# Minibinder design against an autoinducer binding domain

The target is an autoinducer binding domain-containing protein from Paracoccaceae, and the starting design is a 63-residue minibinder.

Target sequence: MKNKATIAELIGLLHQESPAGFAIALHIRFSAPTFLFQSYPVAWSEEYTNKGLLMKDPTVAWGLTQTGAVRWSDLAEKDTAGVFEGARAHGLNYGVTIAISSGGLRSVASFVRSDREFTDEEIAAIRPLLAELHALTEGTDALSDEDREALTEMSIRMTHS

Starting design: LRLVKPWLTVYFPDGSIVTSKLYKDEDSDDEDDYYLVVTEYDKNGNIIATPTYDAKTGELISQ

A model of the two together, with the target as the first chain:
Amino acid sequence: MKNKATIAELIGLLHQESPAGFAIALHIRFSAPTFLFQSYPVAWSEEYTNKGLLMKDPTVAWGLTQTGAVRWSDLAEKDTAGVFEGARAHGLNYGVTIAISSGGLRSVASFVRSDREFTDEEIAAIRPLLAELHALTEGTDALSDEDREALTEMSIRMTHS
Amino acid sequence: LRLVKPWLTVYFPDGSIVTSKLYKDEDSDDEDDYYLVVTEYDKNGNIIATPTYDAKTGELISQ
């Protein structure tokens, strides 16, 4: 079946584009996504939760009201709680946040690298992958057994490379 | 086993969670002995499965 990419294929490609990690919140209903795919360091995820940073995170505020892409450096003046400083302590130095509002509920994702800002070309490569993932997951609130198995197989395959 | 990195966490709308984490066997003579541990949690936070795979071969080692 030479077809559109699967959820697992898209997650794998986005993983490759985000060397320090990502958080992909799909089809957000108020403050709760239908799916959240995350690959951040565990210590940062725990700190983020323990300090209640969701409501203070400038990328969340931006993603719930805007569309397109914004670099975290362009949100620095909105970061009164030091969310980006906390992220940098865990190697999450340069991020881009992308928001999509087509087809109903919004999806918001952040992609991170430690070494430098994302280029415009890199952002342009990420956006269609996120848009396809958004479209593939629209209107569902569960992954099929096939999709779950494919995510496991992708995870195994990616650790071989 | 030493945690090398988290690979992926998926949070589902029913409250269930699946994590995938890459580990290294520090006691192995094989310098490429890595394991992918997949942990499935139900909506109450209970672990319901922990399939573990040899990351080099893809072979299921335990559940």

The binder's first strand lies alongside a target strand. Binder T9 and Y11 form backbone hydrogen bonds with target Q38 and L36, while binder L8, V10 and F12 rest against a patch that includes target F22, F35 and F37. Binder W7 touches target H15, S155 and M158 and hydrogen-bonds to S155. Binder L36 and Y53 meet the target helix carrying T152, S155 and I156.

All structures and binding changes here are computed predictions, unconfirmed by measurement. Each step mutates the best binder so far, called the reference.

## Step 1

The L8E, V10F, L36F, Y53H variant shows reduced predicted binding. It has no reliable pose, so we reason from the old contacts. Binder L8 lies against target I11, F22 and F37, a greasy setting where glutamate's charge is probably costly. The other mutations also alter contact residues and may contribute.

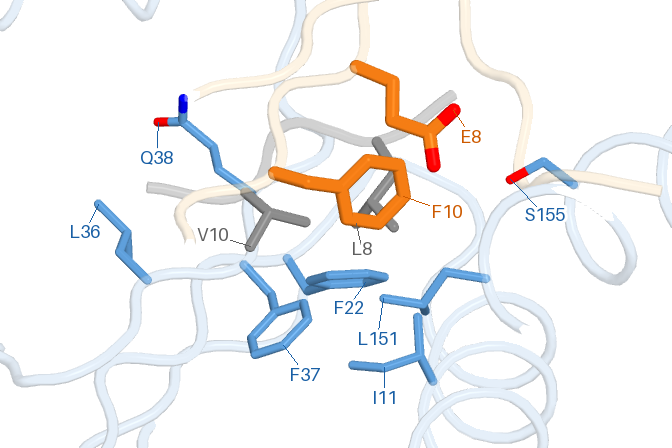
L8E and V10F, overlaid on the earlier pose near target I11, F22 and F37, with old side chains gray, new ones orange and target residues blue. Throughout, dashed lines are the polar contacts of just the one model drawn; a bond that most other predictions lack is treated as absent in the text.

## Step 2

The computed effect of L8M, F12L, L22I and K56M on binding is detrimental, and placement becomes uncertain. Binder F12 normally contacts target F35, L143 and R148, and leucine may fill that space less well. Methionine keeps position 8 hydrophobic but is more flexible than leucine.

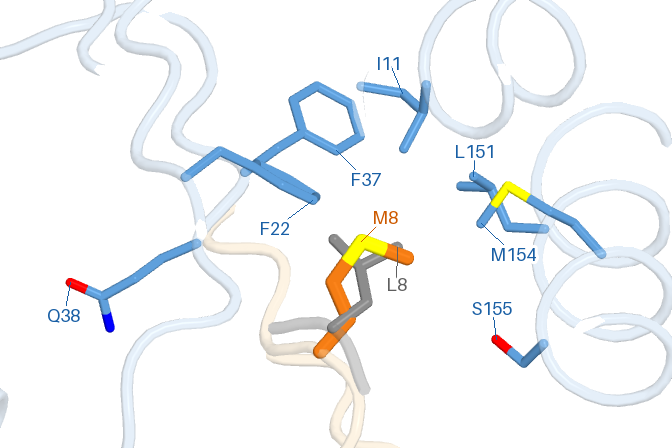
L8M with target I11, F22, F37 and L151.

## Step 3

Computed against the reference, T19L with Y34M is negative for binding. Neither original residue touches the target steadily, and the variant has no dependable pose, so contacts do not explain the loss.

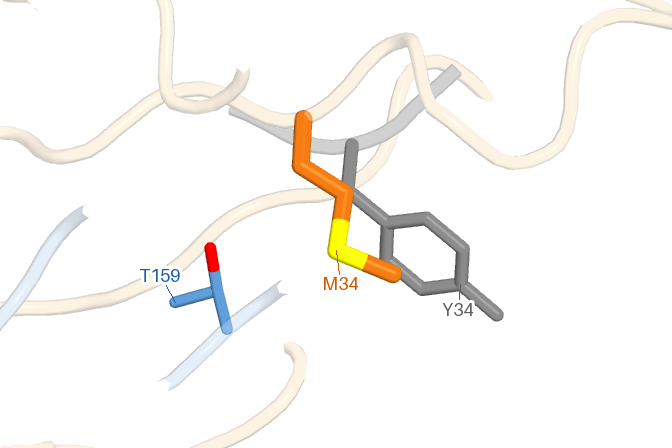
Y34M with target T159.

## Step 4

The binder bearing P6S, L8P, S20T and L36R is predicted to underperform the reference, with no settled binding mode. Proline at binder position 8 lacks an amide hydrogen and could distort the pairing strand. Arginine also puts a charge where binder L36 meets target S155 and I156.

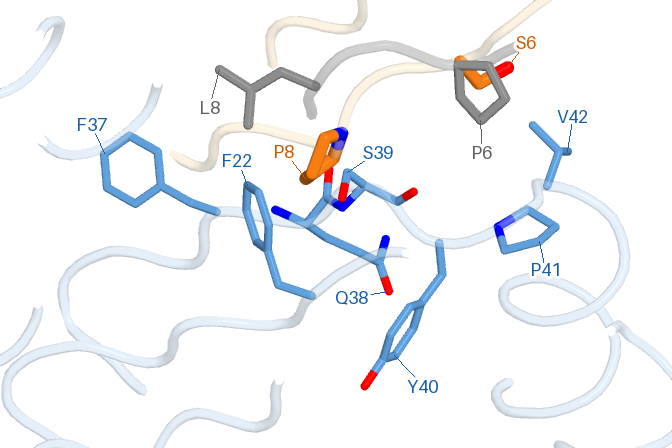
L8P and P6S, overlaid on the earlier pose near target F22, F37 and V42.

## Step 5

Here is what P13K and T19L do: they leave predicted affinity about unchanged. Binder P13 rests against target T34, F35 and D141. Lysine gives up that packing but, having an amide hydrogen, can form a backbone hydrogen bond with T34. It also brings positive charge near target R29, so gains and costs may cancel.

Binder L19 makes no steady contact, and its tolerance here points toward Y34M as the problem in step 3. The starting design remains the reference.

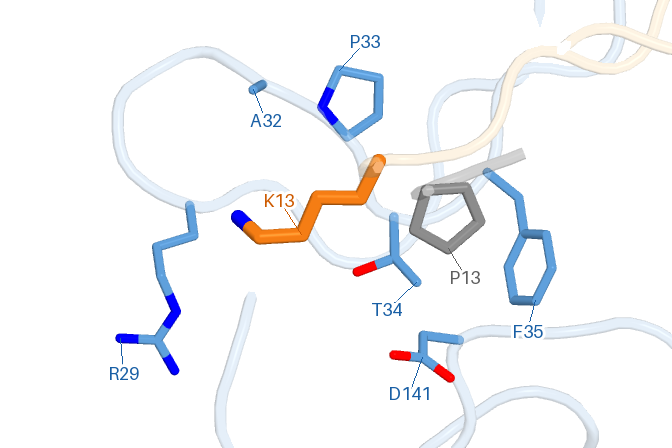
P13K with target R29, T34, F35 and D141.

## Step 6

The L8T, Y11P variant shows weaker predicted binding and cannot be placed reliably. Binder Y11 pairs with the backbone of target L36, an arrangement proline is likely to disrupt. Threonine also offers the target's aromatic patch less hydrophobic surface than leucine.

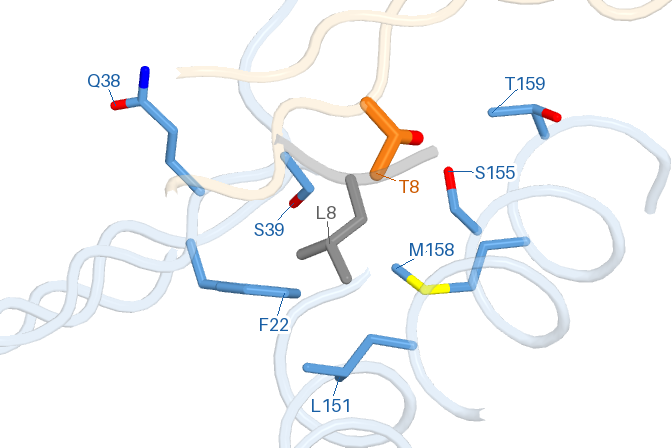
L8T with target F22, Q38 and L151.

## Step 7

The modelled effect of L8D and L36E on binding is unfavorable, and no clear pose emerges. Both binder leucines have nonpolar neighbors, including target F22 and I156. Shielding carboxylates from water in such places is probably expensive.

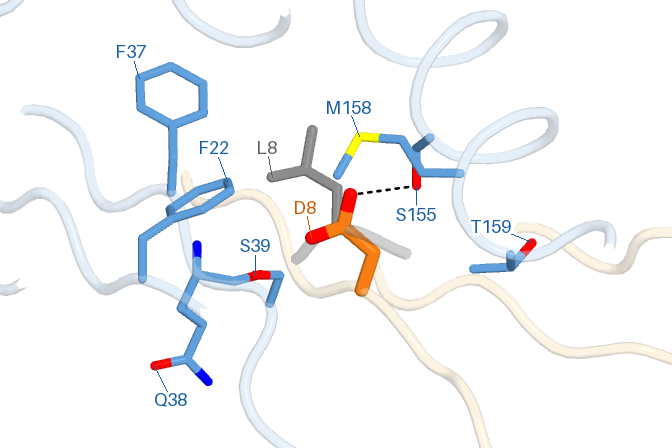
L8D with target F22, F37 and Q38.

## Step 8

Against the reference, Y53R with T57H computes as a loss for binding, with an uncertain pose. Binder Y53 lays its ring against target T152 and I156, and a flexible, charged arginine may replace it poorly. Binder T57 only grazes target H160, though its mutation cannot be cleared.

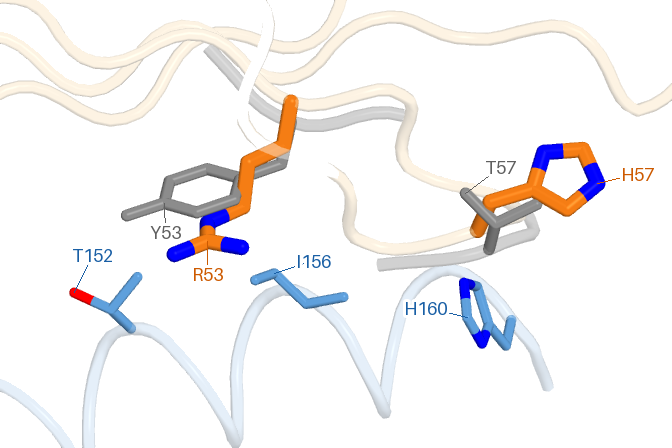
Y53R and T57H, overlaid on the earlier pose near target T152, I156 and H160.

## Step 9

The binder bearing T9Q, P13R, A55T and G58L is predicted to perform much like the reference. Binder Q9 keeps the bond to target Q38, as suits a backbone interaction. Binder R13 hydrogen-bonds to target T34 and the backbones of H27 and A32, but sits near the like charge of R29.

Binder T55 and L58 reach target I156, while position 55 loses its bond to target H160 and binder L8 loses target I11. These exchanges apparently balance, and none of the mutations is kept.

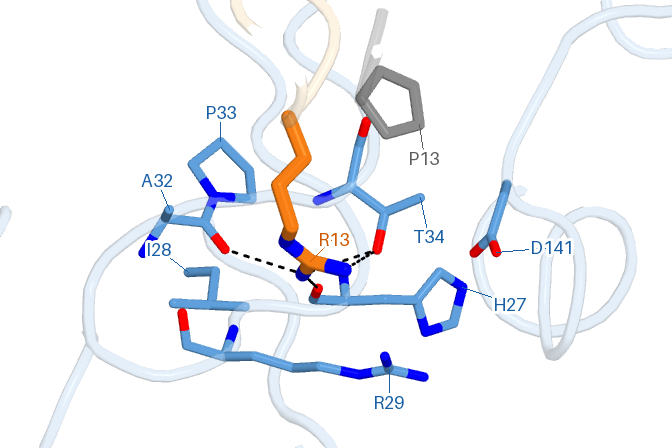
P13R with target H27, R29, A32 and T34.

## Step 10

Together, F12K, V18A, D54T and K56L lower predicted affinity and leave the pose unresolved. As in step 2, binder F12 loses its ring, this time putting a positive charge near target R148. Both steps also replace binder K56, so F12 is a plausible cause but an unproven one.

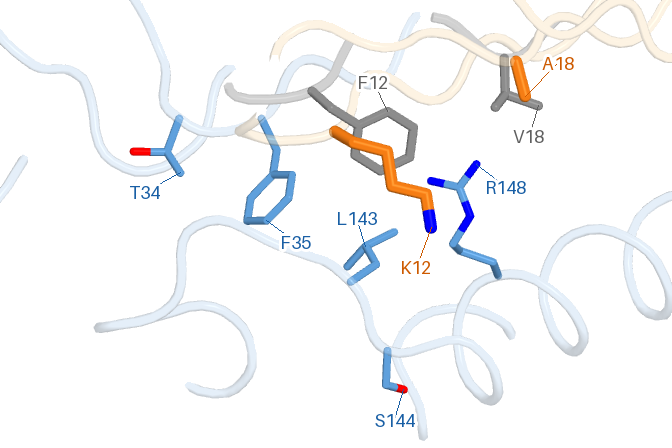
F12K and V18A, overlaid on the earlier pose near target F35, L143 and R148.

## Step 11

The Y53A, K56V variant shows reduced binding in the prediction and lacks a trustworthy pose. Alanine cannot cover target T152 and I156 as tyrosine does. Binder K56 makes a backbone hydrogen bond with target H160, which valine might disturb by reshaping the loop.

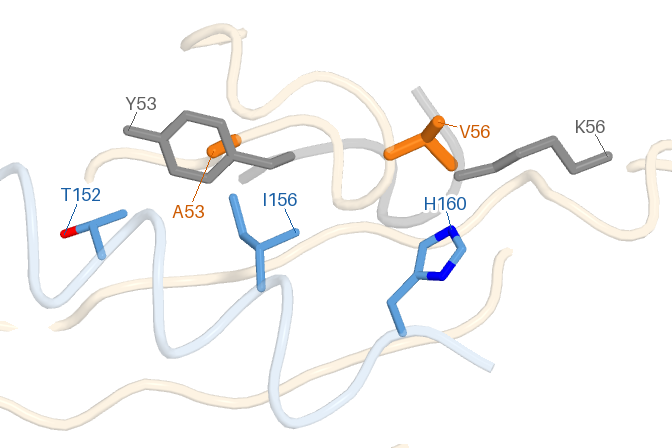
Y53A and K56V with target T152, I156 and H160.

## Step 12

The predicted effect of P6Q, P13K, T19L and A55L on binding is favorable. Binder Q6 keeps the contact with target V42, and binder K13 pairs with and rests against target T34, still near R29. Binder L55 trades alanine's hydrogen bond with target H160 for packing against I156 and H160. Elsewhere, binder W7 gains target T159, binder L8 loses target F37, and binder K56 loses its bond to H160.

P13K and T19L were neutral together in step 5, which implicates Q6, L55 or the combination. Leucine's larger nonpolar surface is one plausible reason. All four mutations enter the new reference.

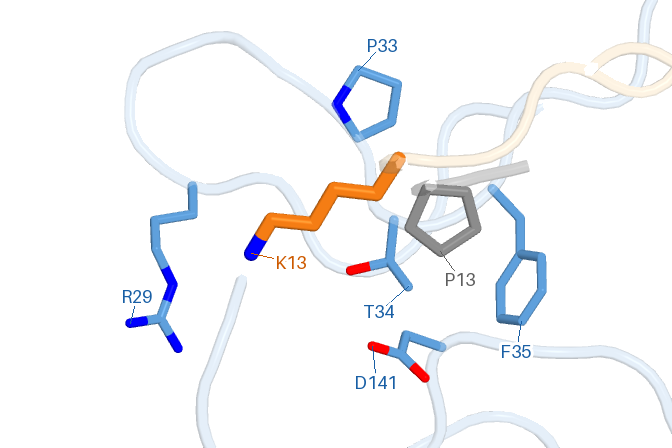
P13K with target R29, T34, F35 and D141.

## Step 13

Computed against this reference, L8M, V10Q, V18E and L36Y are strongly negative for binding, with no reliable placement. Glutamine puts a polar group where binder V10 meets target F37. Tyrosine may also crowd the target helix at S155 and I156.

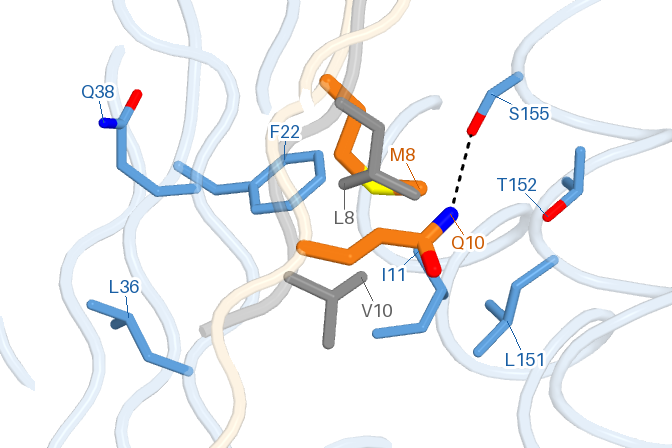
L8M and V10Q with target I11, F22, L36 and Q38.

## Step 14

The binder bearing L1M and S16R is predicted to fall far below the reference, and it adopts a different pose. Neither position contacts the target steadily before or after, so local contacts offer no explanation.

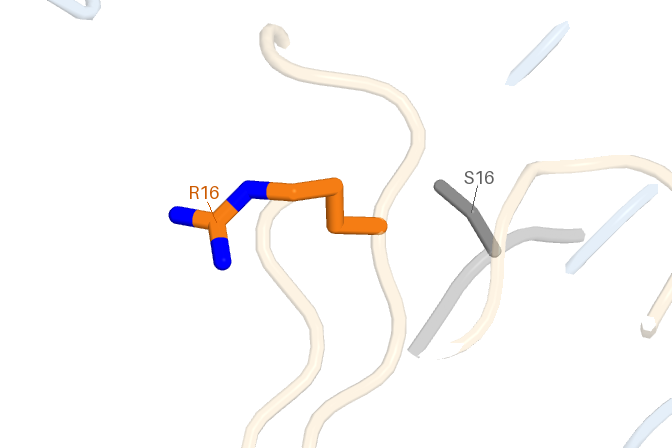
S16R, with the old binder overlaid on the new pose and no target residue close enough to draw.

## Step 15

Introducing L8A, L22I, L36S and L55R sharply lowers predicted affinity and leaves the binding mode unclear. Alanine and serine shorten the binder side chains facing target F22 and I156, and arginine brings charge to the same isoleucine. The combined loss of hydrophobic packing is a likely cause.

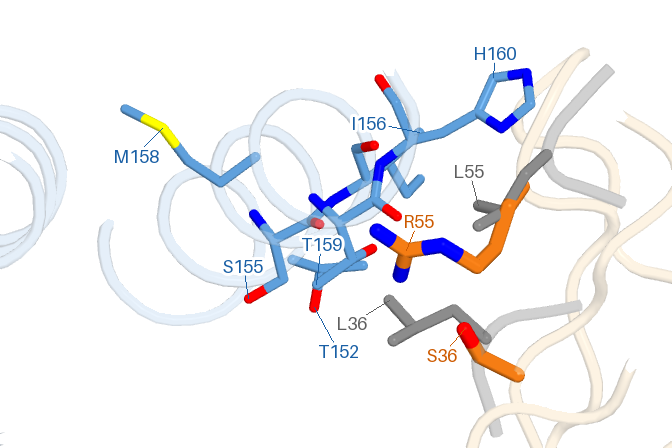
L55R and L36S, overlaid on the earlier pose near target S155, I156 and H160.

## Step 16

The V18T, L22Y variant shows greatly improved predicted binding. Binder L22 touches target T159, whereas Y22 lies against target S155 and hydrogen-bonds to its backbone. Tyrosine suits such a site because it combines a ring for packing with a hydroxyl for bonding. Binder T18, like valine, only brushes target R148.

Binder W7 also gains target F22 and S39 while giving up packing with S155 and T159, and binder L36 loses target I156. The contacts point to Y22, although it is not tested alone. Both mutations are carried into the reference.

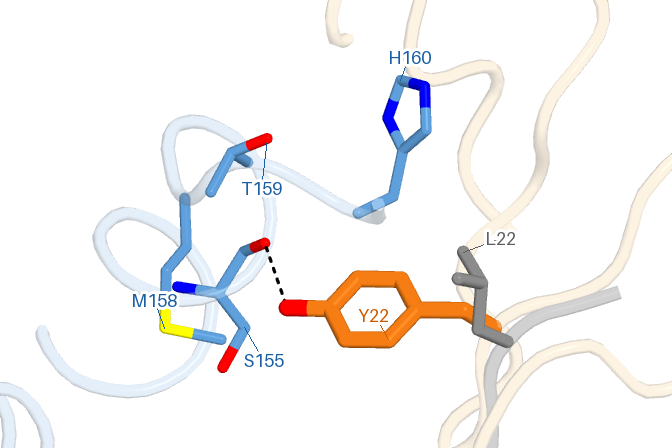
L22Y with target S155, M158, T159 and H160.

## Step 17

The computed effect of L8I and L36R on binding is severely detrimental, and the pose is no longer well defined. Isoleucine is as hydrophobic as leucine but branches nearer the backbone, so it may fit target F22 differently. Arginine may be too long and charged for the space binder L36 occupies beside target S155.

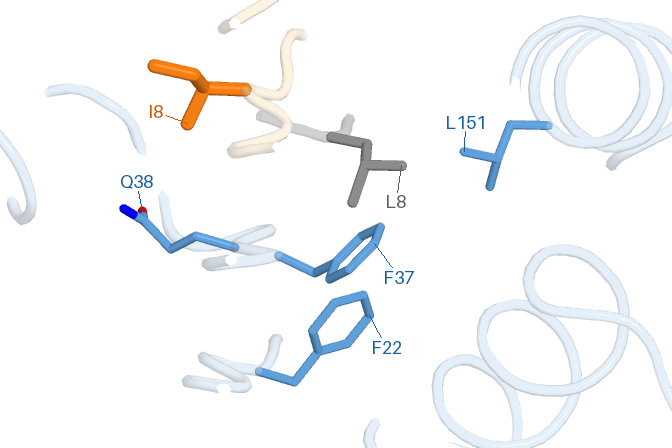
L8I, overlaid on the earlier pose near target F22, F37 and L151.

## Step 18

Compared with the reference, L8A, Y11N, Y22F and Y34W compute as a large loss for binding, without a dependable pose. Phenylalanine lacks the hydroxyl that presumably bonds binder Y22 to target S155. The other mutations alter side chains touching target F22, L36 and H160, so this does not isolate the hydroxyl's value.

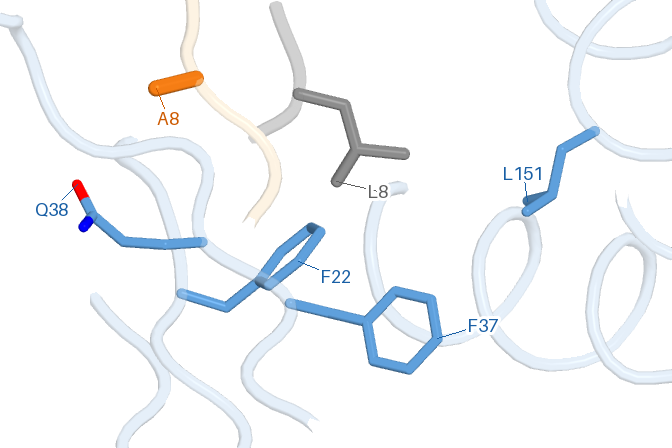
L8A, overlaid on the earlier pose near target F22, F37 and L151.

## Step 19

The binder bearing Q6R, W7R, L8I and T9V is predicted to underperform the reference by a wide margin and cannot be placed with confidence. Binder W7 nestles among target I11, H15, F22, S39, M154 and M158 and hydrogen-bonds to S155. Arginine can donate hydrogen bonds but probably cannot replace the broad indole ring in this largely nonpolar pocket.

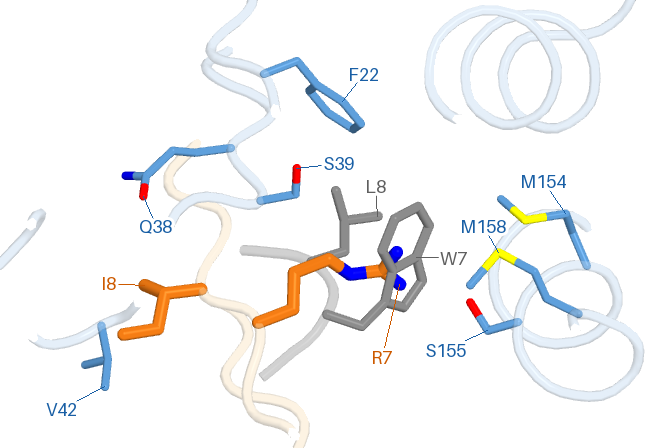
W7R and L8I, overlaid on the earlier pose near target F22, S39, M154 and M158.

## What this target wants

The best design is the one from step 16, carrying P6Q, P13K, V18T, T19L, L22Y and A55L. It has a confidently modelled interface and far better predicted binding than the start.

Final design: LRLVKQWLTVYFKDGSITLSKYYKDEDSDDEDDYYLVVTEYDKNGNIIATPTYDLKTGELISQ

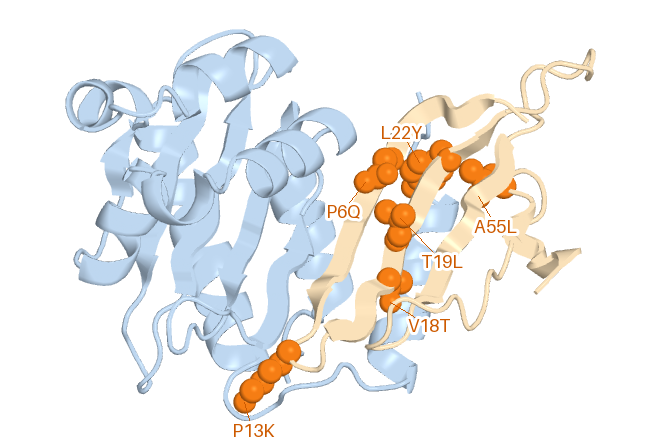
The whole final complex, with the target pale blue, the binder pale orange and side chains that differ from the start as orange spheres.

The predictions favor an intact pairing strand, with the backbone at binder positions 9, 11 and 13 bonded to target Q38, L36 and T34. Along it, they favor tryptophan at 7 in the pocket by target M154 and M158, leucine at 8 against target F22, valine at 10 against target F37, and phenylalanine at 12 by target F35 and L143. Every variant replacing binder L8 fares worse, though always with other mutations present. Positions 6 and 13 accept polar side chains.

Along the target helix, the predictions favor tyrosine at binder position 22 to bond with target S155, leucine at 36 beside it, and tyrosine at 53 and leucine at 55 to cover target I156. They also favor keeping binder Y34, which meets target H160.

They disfavor proline in the middle of the pairing strand, charge at the hydrophobic contacts, and smaller replacements for the aromatic and leucine side chains that carry the interface. Because mutations come in groups, these preferences are inferences, and even positions without target contacts cannot be assumed free to change.